The sulfur carrier subunit of molybdopterin synthase from Verrucomicrobiae posed a problem of mixed chemistry: a nanobody had to cover hydrophobic side chains on strands and loops while accommodating the charged groups around them. All structures and outcomes below were computed predictions, and none was checked by experiment.

Target sequence: MTVRVLFFSLLQDVTGETEIEVNLQSDVADLGNLLEQVFQRFPDLREWESKLLLSVDCEYADRETPLSDGCEIALMPPVQGG

Starting nanobody: QVQLVESGGGLVQPGGSLRLSCAASGFNFRKLLINWYRQVPGQGLEWVTSIIGGSAPYYADSVKGRFTVSRDNPKSTVSLQMNSLKPEDTGVYYCMAYVLARPPSEHWGQGTQVTVSS

Predicted structure:
């Protein structure tokens, strides 16, 4: 499946991207699977791992949230941002 | 272009209540994650609460149990009900939206003053 990841605020500075497209090799994946690939691509995001505000298709999400093809994931700074 | 307009600020006695509104326009309201921040005199900008979709809101520890955020999709508004107000709640309250679209962006309102004083 293919999904889109949006980066907000200071996360754009950390990654150098406003958005990316991620191809997950499985048609069965959750947000935790996606985050693993994102952290491999952008290691400096790893320090944010437990603090990120996450959404899938405009609803708050967690690492167990299942993903669908073409869904949109938002990664946002911690609630006490910088 | 997204526009956010706060309203409902004012002067209230300690223990009182106020209801702030953030009216959003210029974009699909369902794709906005709405945040409330406040600028307290002599301090930096402090996050207060965030709400998106039908999800349960998040609150700062300093306001939990006293403030309630809600959204009204037909009116494209978010409301912040502030109860049991304290002098330390005094400040300028801003709503800010993360636009969950391409390109991702953020937009700030002009702010509304809340003063809690005898």
């Amino acid at each position: 499946m293919t999904v889109r990841v949006l980066f907000f605020s200071l996360l754009q500075d950390v990654t150098g991207e406003t958005e990316i497209e991620v191809n997950l090799q499985s048609d069965v994946a959750d947000l935790g699977n996606l985050l693993e690939q994102v952290f491999q691509r952008f290691p400096d995001l790893r320090e944010w791992e437990s603090k990120l505000l996450l959404s899938v298709d405009c609803e708050y999400a967690d690492r167990e949230t299942p993903l669908s093809d073409g869904c949109e994931i938002a990664l946002m700074p911690p609630v006490q941002g910088g | 272009q997204v526009q956010l307009v706060e309203s409902g600020g004012g002067l209230v006695q300690p223990g009182g209540s106020l209801r702030l509104s953030c009216a959003a326009s210029g974009f699909n309201f369902r794709k906005l994650l709405i945040n409330w921040y406040r600028q307290v005199p002599g301090q930096g900008l402090e996050w207060v609460t965030s709400i998106i979709g039908g999800s349960a809101p998040y609150y700062a520890d300093s306001v939990k149990g006293r403030f309630t955020v809600s959204r009204d999709n037909p009116k494209s508004t978010v409301s912040l009900q502030m109860n049991s107000l304290k002098p330390e709640d005094t400040g300028v309250y801003y709503c800010m939206a993360y636009v969950l679209a391409r390109p991702p962006s953020e937009h700030w309102g002009q702010g509304t003053q809340v003063t809690v004083s005898s």

Residues were numbered sequentially along each chain, without an antibody numbering scheme.

## Variant 1

Two mutations were made in the binder's CDR3 loop: Tyr98 to Val and Arg102 to Trp. Tyr98 had rested on target Phe8 and Met76, while Arg102 lay against target Arg4 and formed a salt bridge with Glu19. Swapping in the pair was predicted to leave a far weaker binder. No reliable pose emerged, and the loss could not be divided between the missing tyrosine ring and the missing charge.

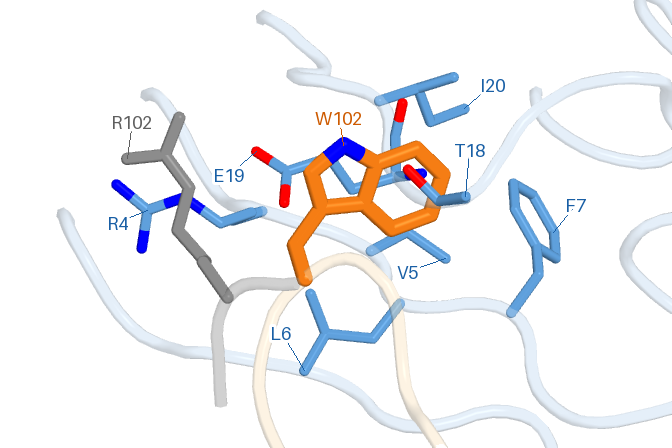
Arg102 to Trp, overlaid on the earlier pose near target Arg4, Thr18 and Glu19, with the old side chain gray, the new one orange and target residues blue. Here and below, any dashes link polar atoms that lie close in one sampled model; the text goes by what most predictions agree on, which may be fewer bonds.

## Variant 2

Binder Tyr58 to Phe, in CDR2, came with Pro104 to Leu, in CDR3. The tyrosine had touched target Leu53 and Tyr60, and the proline Leu6, Phe8 and Thr18. Predicted affinity was severely compromised. The complex could not be placed with confidence; proline may have held the loop in shape, but its role was not isolated.

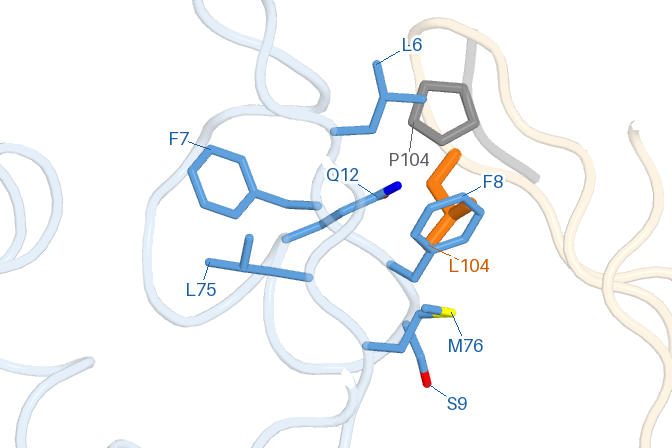
Pro104 to Leu, overlaid on the earlier pose near target Leu6, Phe8 and Gln12.

## Variant 3

The binder's CDR2 received Ile52 to Thr and Ser55 to Gly. Ile52 had contacted target Cys58 and Tyr60, while Ser55 hydrogen-bonded to Glu59 and the Tyr60 backbone. Applied to the starting design, the pair strongly disfavored predicted binding. No dependable pose was found, perhaps because one target loop lost both hydrophobic cover and a hydroxyl partner.

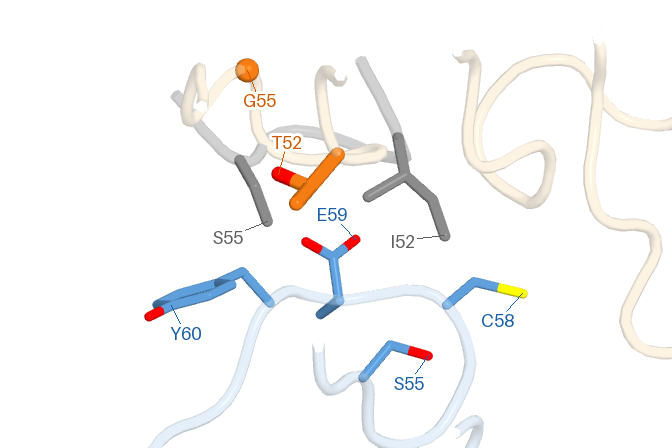
Ile52 to Thr and Ser55 to Gly beside target Cys58, Glu59 and Tyr60.

## Variant 4

Binder Tyr98 to Lys replaced the ring lying on target Phe8 and Met76. The swap was expected to leave a much weaker binder. The model gave no trustworthy pose, and a flexible, charged chain was probably a poor match for that nonpolar surface.

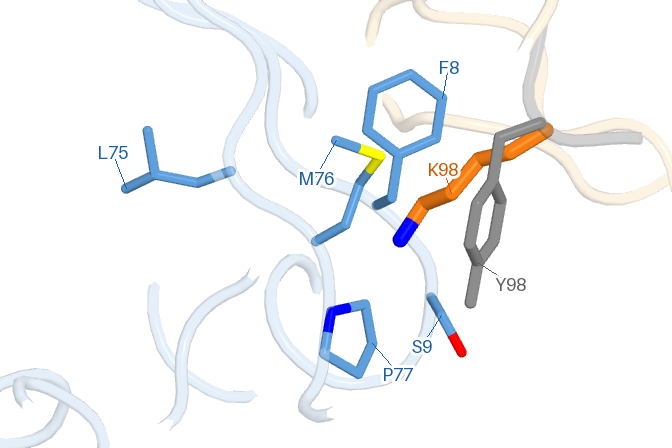
Tyr98 to Lys, overlaid on the earlier pose near target Phe8, Met76 and Pro77.

## Variant 5

Binder Tyr58 to Lys replaced the ring touching target Leu53 and Tyr60. Predicted affinity improved, and this became the best design so far. Lysine reached the same two residues, presumably through its hydrocarbon stem. A ring thus seemed unnecessary here, although the contacts did not explain the gain.

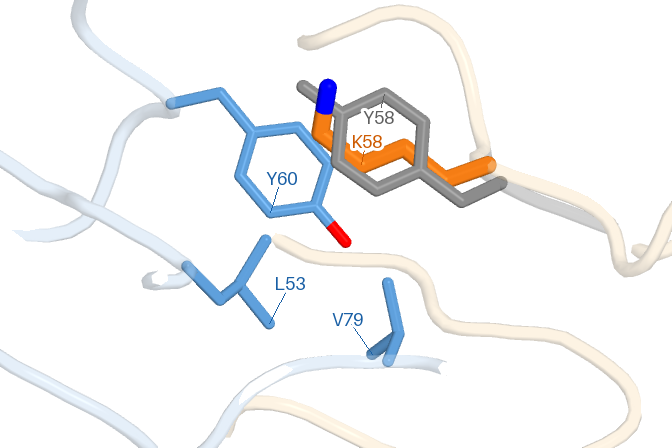
Tyr58 to Lys beside target Leu53, Tyr60 and Val79.

## Variant 6

Binder Gly54 to Asp, in CDR2, accompanied Ser105 to Thr, in CDR3. The Gly54 backbone had hydrogen-bonded to target Glu59, and Ser105 only grazed Phe8. Applied to the best design so far, the pair favored predicted binding, and both were carried forward. Asp54 kept the backbone bond but put a like charge near Glu59, while Thr105 remained peripheral. Neither offered an evident reason for the improvement.

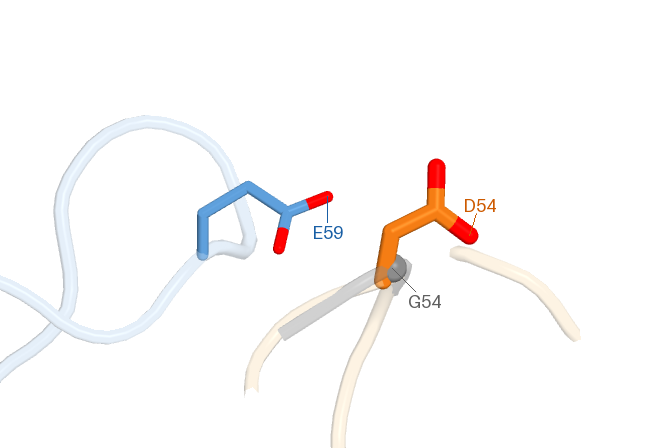
Gly54 to Asp beside target Glu59.

## Variant 7

Binder Tyr98 to His altered a residue now touching target Phe8, Ser9 and Met76. The exchange left a far weaker binder in the model. Histidine still met Phe8 and Met76 but lost Ser9. Taken with the lysine result, this suggested a need for a large, mostly nonpolar ring.

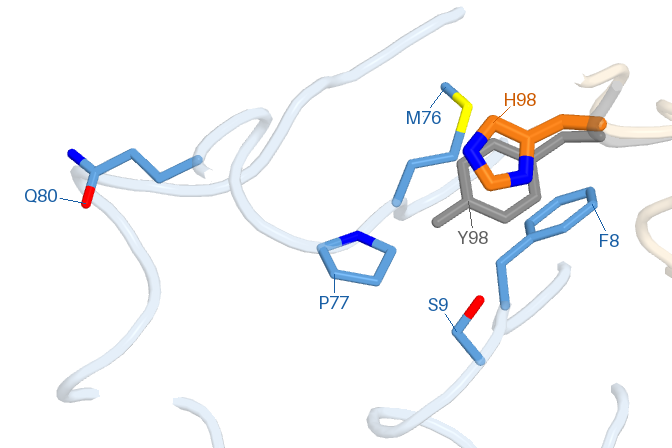
Tyr98 to His near target Phe8, Ser9 and Met76.

## Variant 8

Binder Leu33 to Ala shortened a CDR1 side chain contacting target Leu53, Tyr60 and Met76. Computed affinity fell sharply. Alanine no longer reached Met76, binder Ile52 left target Cys58, and the backbones of binder Asp54 and Ser55 lost their bonds to Glu59. In this design, leucine apparently helped seat the neighboring CDR2.

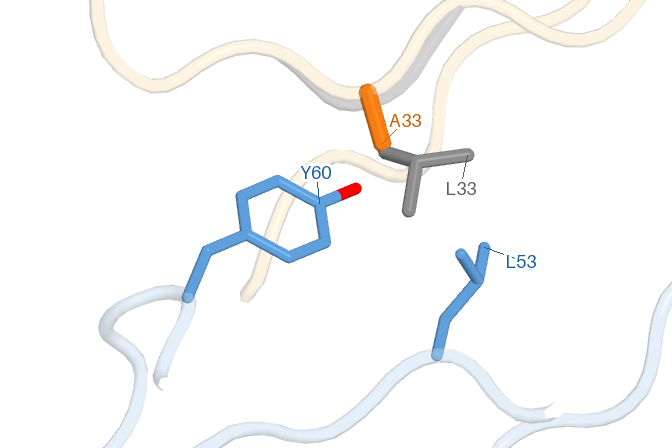
Leu33 to Ala near target Leu53 and Tyr60, with the old binder overlaid on the new pose.

## Variant 9

Binder Ser55 to Asp changed the residue bonded to target Glu59 and the Tyr60 backbone. The mutation strongly disfavored modelled binding. Aspartate kept the Tyr60 contacts, but both it and binder Asp54 were left without hydrogen bonds to Glu59. Replacing a hydroxyl donor with a negative charge probably repelled the glutamate.

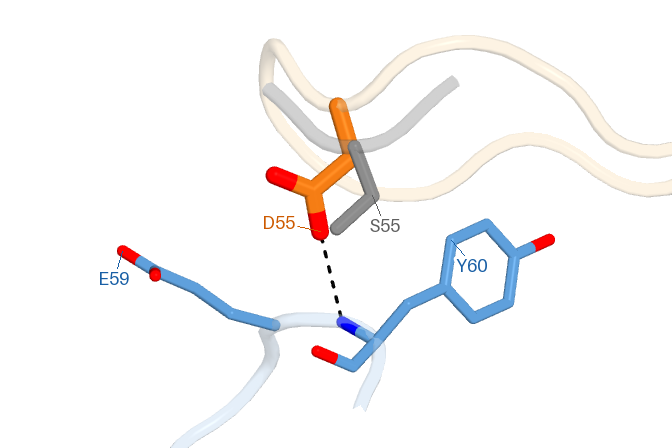
Ser55 to Asp beside target Glu59 and Tyr60.

## Variant 10

Binder Ser55 to Gly was paired with Leu100 to Tyr, in CDR3. The serine had held target Glu59 and Tyr60, and the leucine had covered Phe8, Cys58 and Ala74. Swapping in both was predicted to weaken the binder. Tyr100 added contact with target Leu6 and a hydrogen bond to the target's own Ser55, but glycine merely brushed Glu59. Binder Leu33 and Arg102 also lost packing, so the losses plausibly outweighed the gains.

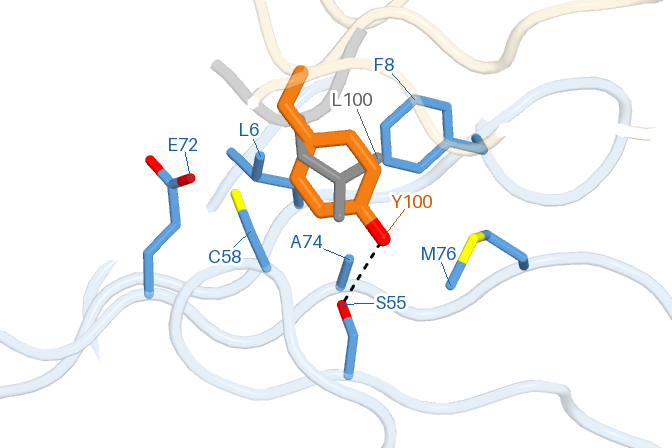
Leu100 to Tyr among target Leu6, Phe8, Ser55, Cys58 and Ala74.

## Variant 11

Binder Ser55 to Thr came with Pro104 to Glu. The old residues had engaged target Glu59 and Tyr60, and Leu6, Phe8 and Thr18, respectively. Expected affinity was badly compromised. No convincing pose resulted. A charge on the largely nonpolar proline site was a plausible cause, though threonine's extra methyl could also have interfered.

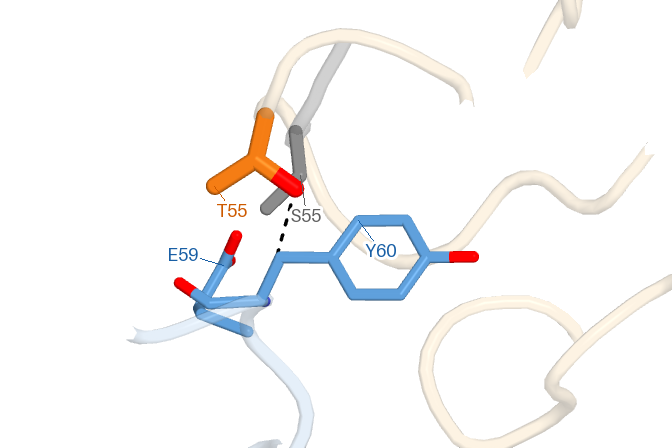
Ser55 to Thr beside target Glu59 and Tyr60.

## Variant 12

Binder Lys31 to Arg, in CDR1, was combined with Leu100 to Tyr. Both old residues had touched target Cys58, and the leucine also Phe8 and Ala74. Together the mutations favored predicted binding, giving a new best design so far. Arg31 formed a salt bridge with target Glu72, despite nearby Arg4. Tyr100 kept the packing and hydrogen-bonded to target Ser55, while binder Pro103 reached Thr18. Either new polar contact could have helped.

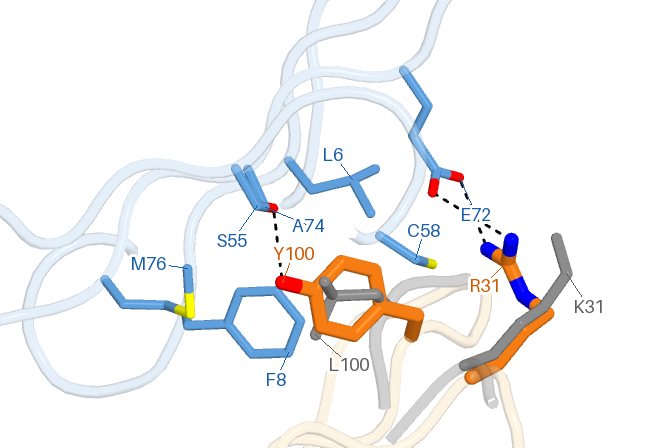
Leu100 to Tyr and Lys31 to Arg near target Phe8, Ser55, Cys58 and Glu72.

## Variant 13

Binder Ser50 to Asp changed a CDR2 residue whose backbone bonded to target Tyr60. The swap was predicted to leave a roughly equal binder, and was not kept. Aspartate added packing and another hydrogen bond to Tyr60, but the cost of stripping water from its charge may have cancelled the benefit.

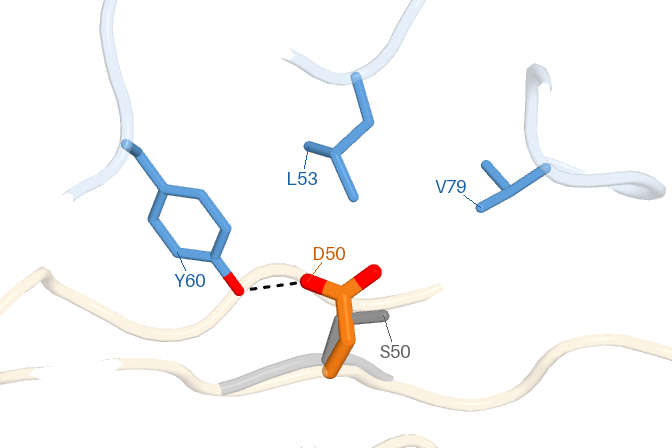
Ser50 to Asp near target Leu53, Tyr60 and Val79.

## Variant 14

Binder Ser55 to Gly was joined by Thr105 to Ser. Ser55 had bonded to target Glu59 and Tyr60, whereas Thr105 scarcely reached Phe8. Modelled affinity dropped steeply. Glycine gave up the serine's bonds, and binder Glu106 lost one to target Ser9, suggesting that both loops had loosened.

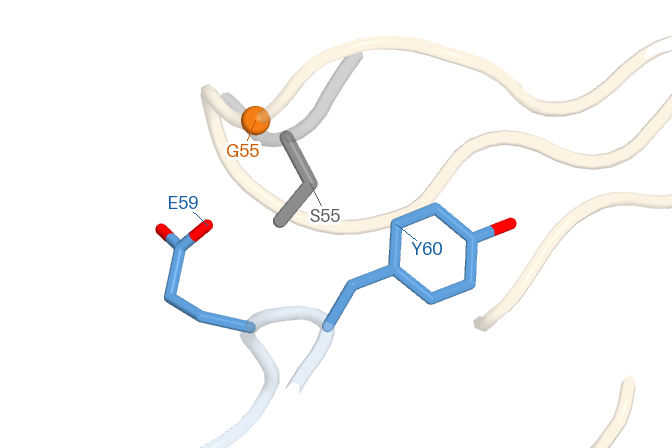
Ser55 to Gly beside target Glu59 and Tyr60.

## Variant 15

Binder Ile52 to Leu accompanied Tyr100 to Arg. Ile52 had lain along target Cys58, Glu59 and Tyr60; Tyr100 had met Phe8, Ser55, Cys58 and Ala74. The pair heavily disfavored computed binding. Leucine kept its partners, and arginine gained a salt bridge with target Glu72 but lost Ala74 and Ser55. Two CDR2 backbone bonds to Glu59 also disappeared, so either mutation may have shifted the fit.

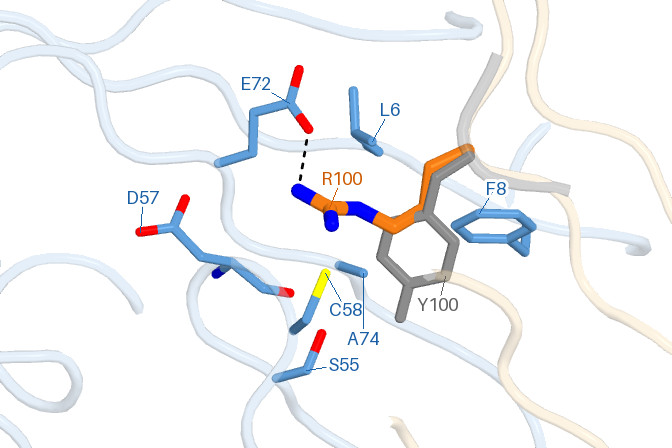
Tyr100 to Arg near target Phe8, Asp57, Cys58 and Glu72.

## Variant 16

Binder Ser55 to Gly, made alone, removed the hydroxyl facing target Glu59 and Tyr60. The change was predicted to yield a weaker binder. Glycine only skimmed both residues, which supported a role for the serine's bonds. The drop was smaller than in variant 14, hinting that binder Thr105 contributed too.

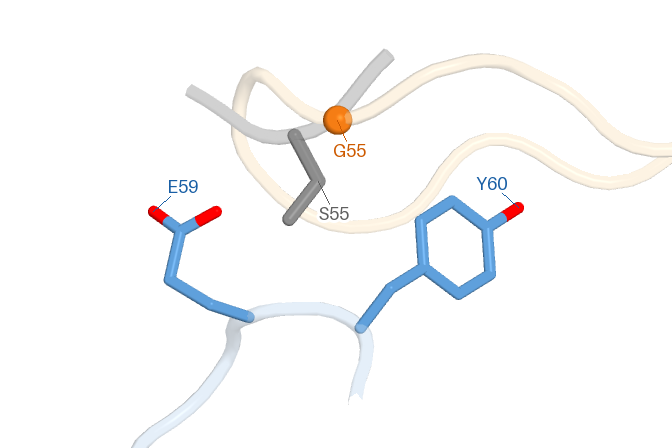
Ser55 to Gly next to target Glu59 and Tyr60.

## Variant 17

Binder Leu33 to Ala was paired with Ser50 to Asp. Leu33 now touched only target Met76, and the Ser50 backbone bonded to Tyr60. Predicted affinity was essentially unaltered, and neither was kept. Alanine hardly reached Met76, but Asp50 engaged target Leu53 and Tyr60, and binder Tyr37 replaced Trp47 against Val79. This rearrangement may have compensated.

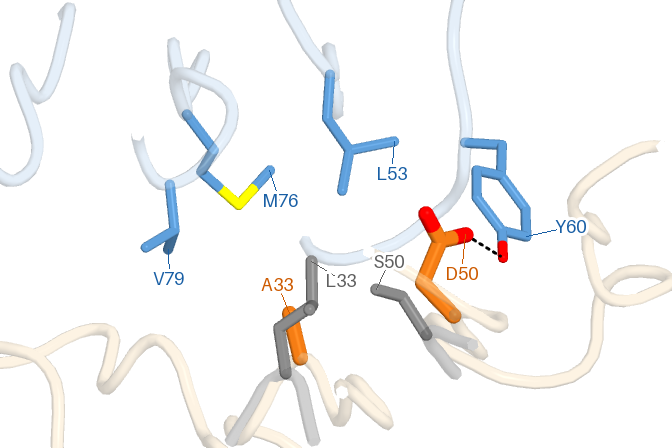
Ser50 to Asp and Leu33 to Ala near target Leu53, Tyr60, Met76 and Val79.

## Variant 18

Binder Leu33 to Ala was combined with Ser55 to Gly, trimming the residues against target Met76 and against Glu59 and Tyr60. Applied to the best design so far, the pair was about neutral for predicted binding and was not adopted. Both sites lost most of their contact, but binder Tyr37 again bonded to the target Val79 backbone, and binder Ile52 reached Leu53. Each mutation had been costly alone, so their effects apparently depended on the surrounding residues.

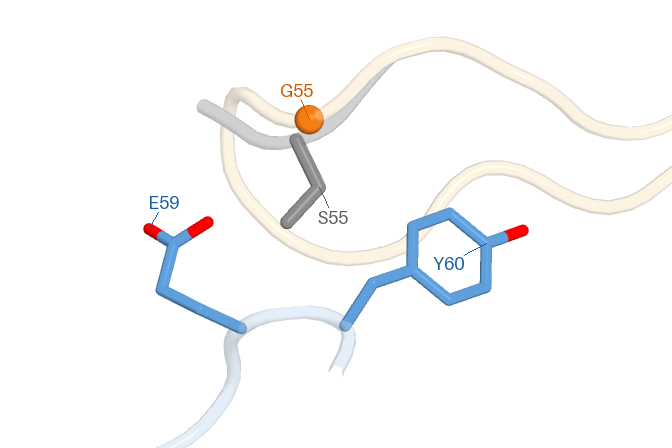
Ser55 to Gly near target Glu59 and Tyr60.

## The final design

Variant 12 was the overall best, carrying Lys31 to Arg, Gly54 to Asp, Tyr58 to Lys, Leu100 to Tyr and Ser105 to Thr. It had a confidently modelled interface and was predicted to bind far better than the start.

Final sequence: QVQLVESGGGLVQPGGSLRLSCAASGFNFRRLLINWYRQVPGQGLEWVTSIIGDSAPKYADSVKGRFTVSRDNPKSTVSLQMNSLKPEDTGVYYCMAYVYARPPTEHWGQGTQVTVSS

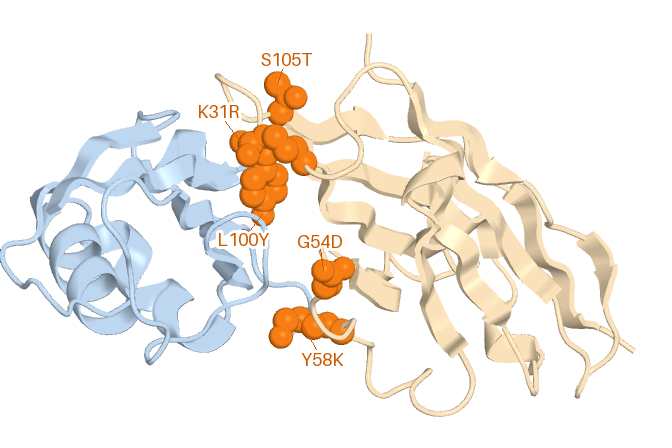
The whole final complex, with the target pale blue, the binder pale orange and side chains differing from the start as orange spheres.

## What the target wanted

The predictions favored broad coverage of the target's nonpolar strand surface: binder Tyr98 on Phe8 and Met76, Tyr100 on Phe8 and Ala74 with its hydroxyl toward target Ser55, and Pro104 on Leu6 and Phe8. Along the target loop from Cys58 to Tyr60, they favored hydrophobic binder Ile52 and a small hydrogen-bond donor at position 55, with lysine preferred to tyrosine at 58. Binder Arg31 and Arg102 supplied positive partners for target Glu72 and Glu19, though neither was tested alone.

The predictions argued against lysine or histidine at binder position 98, and against aspartate or, in most settings, glycine at 55. Replacing Pro104 looked risky, although it was only tried in pairs, and shortening Leu33 was tolerated only in a later design with a second mutation. An added hydrogen bond or salt bridge did not by itself ensure better predicted binding.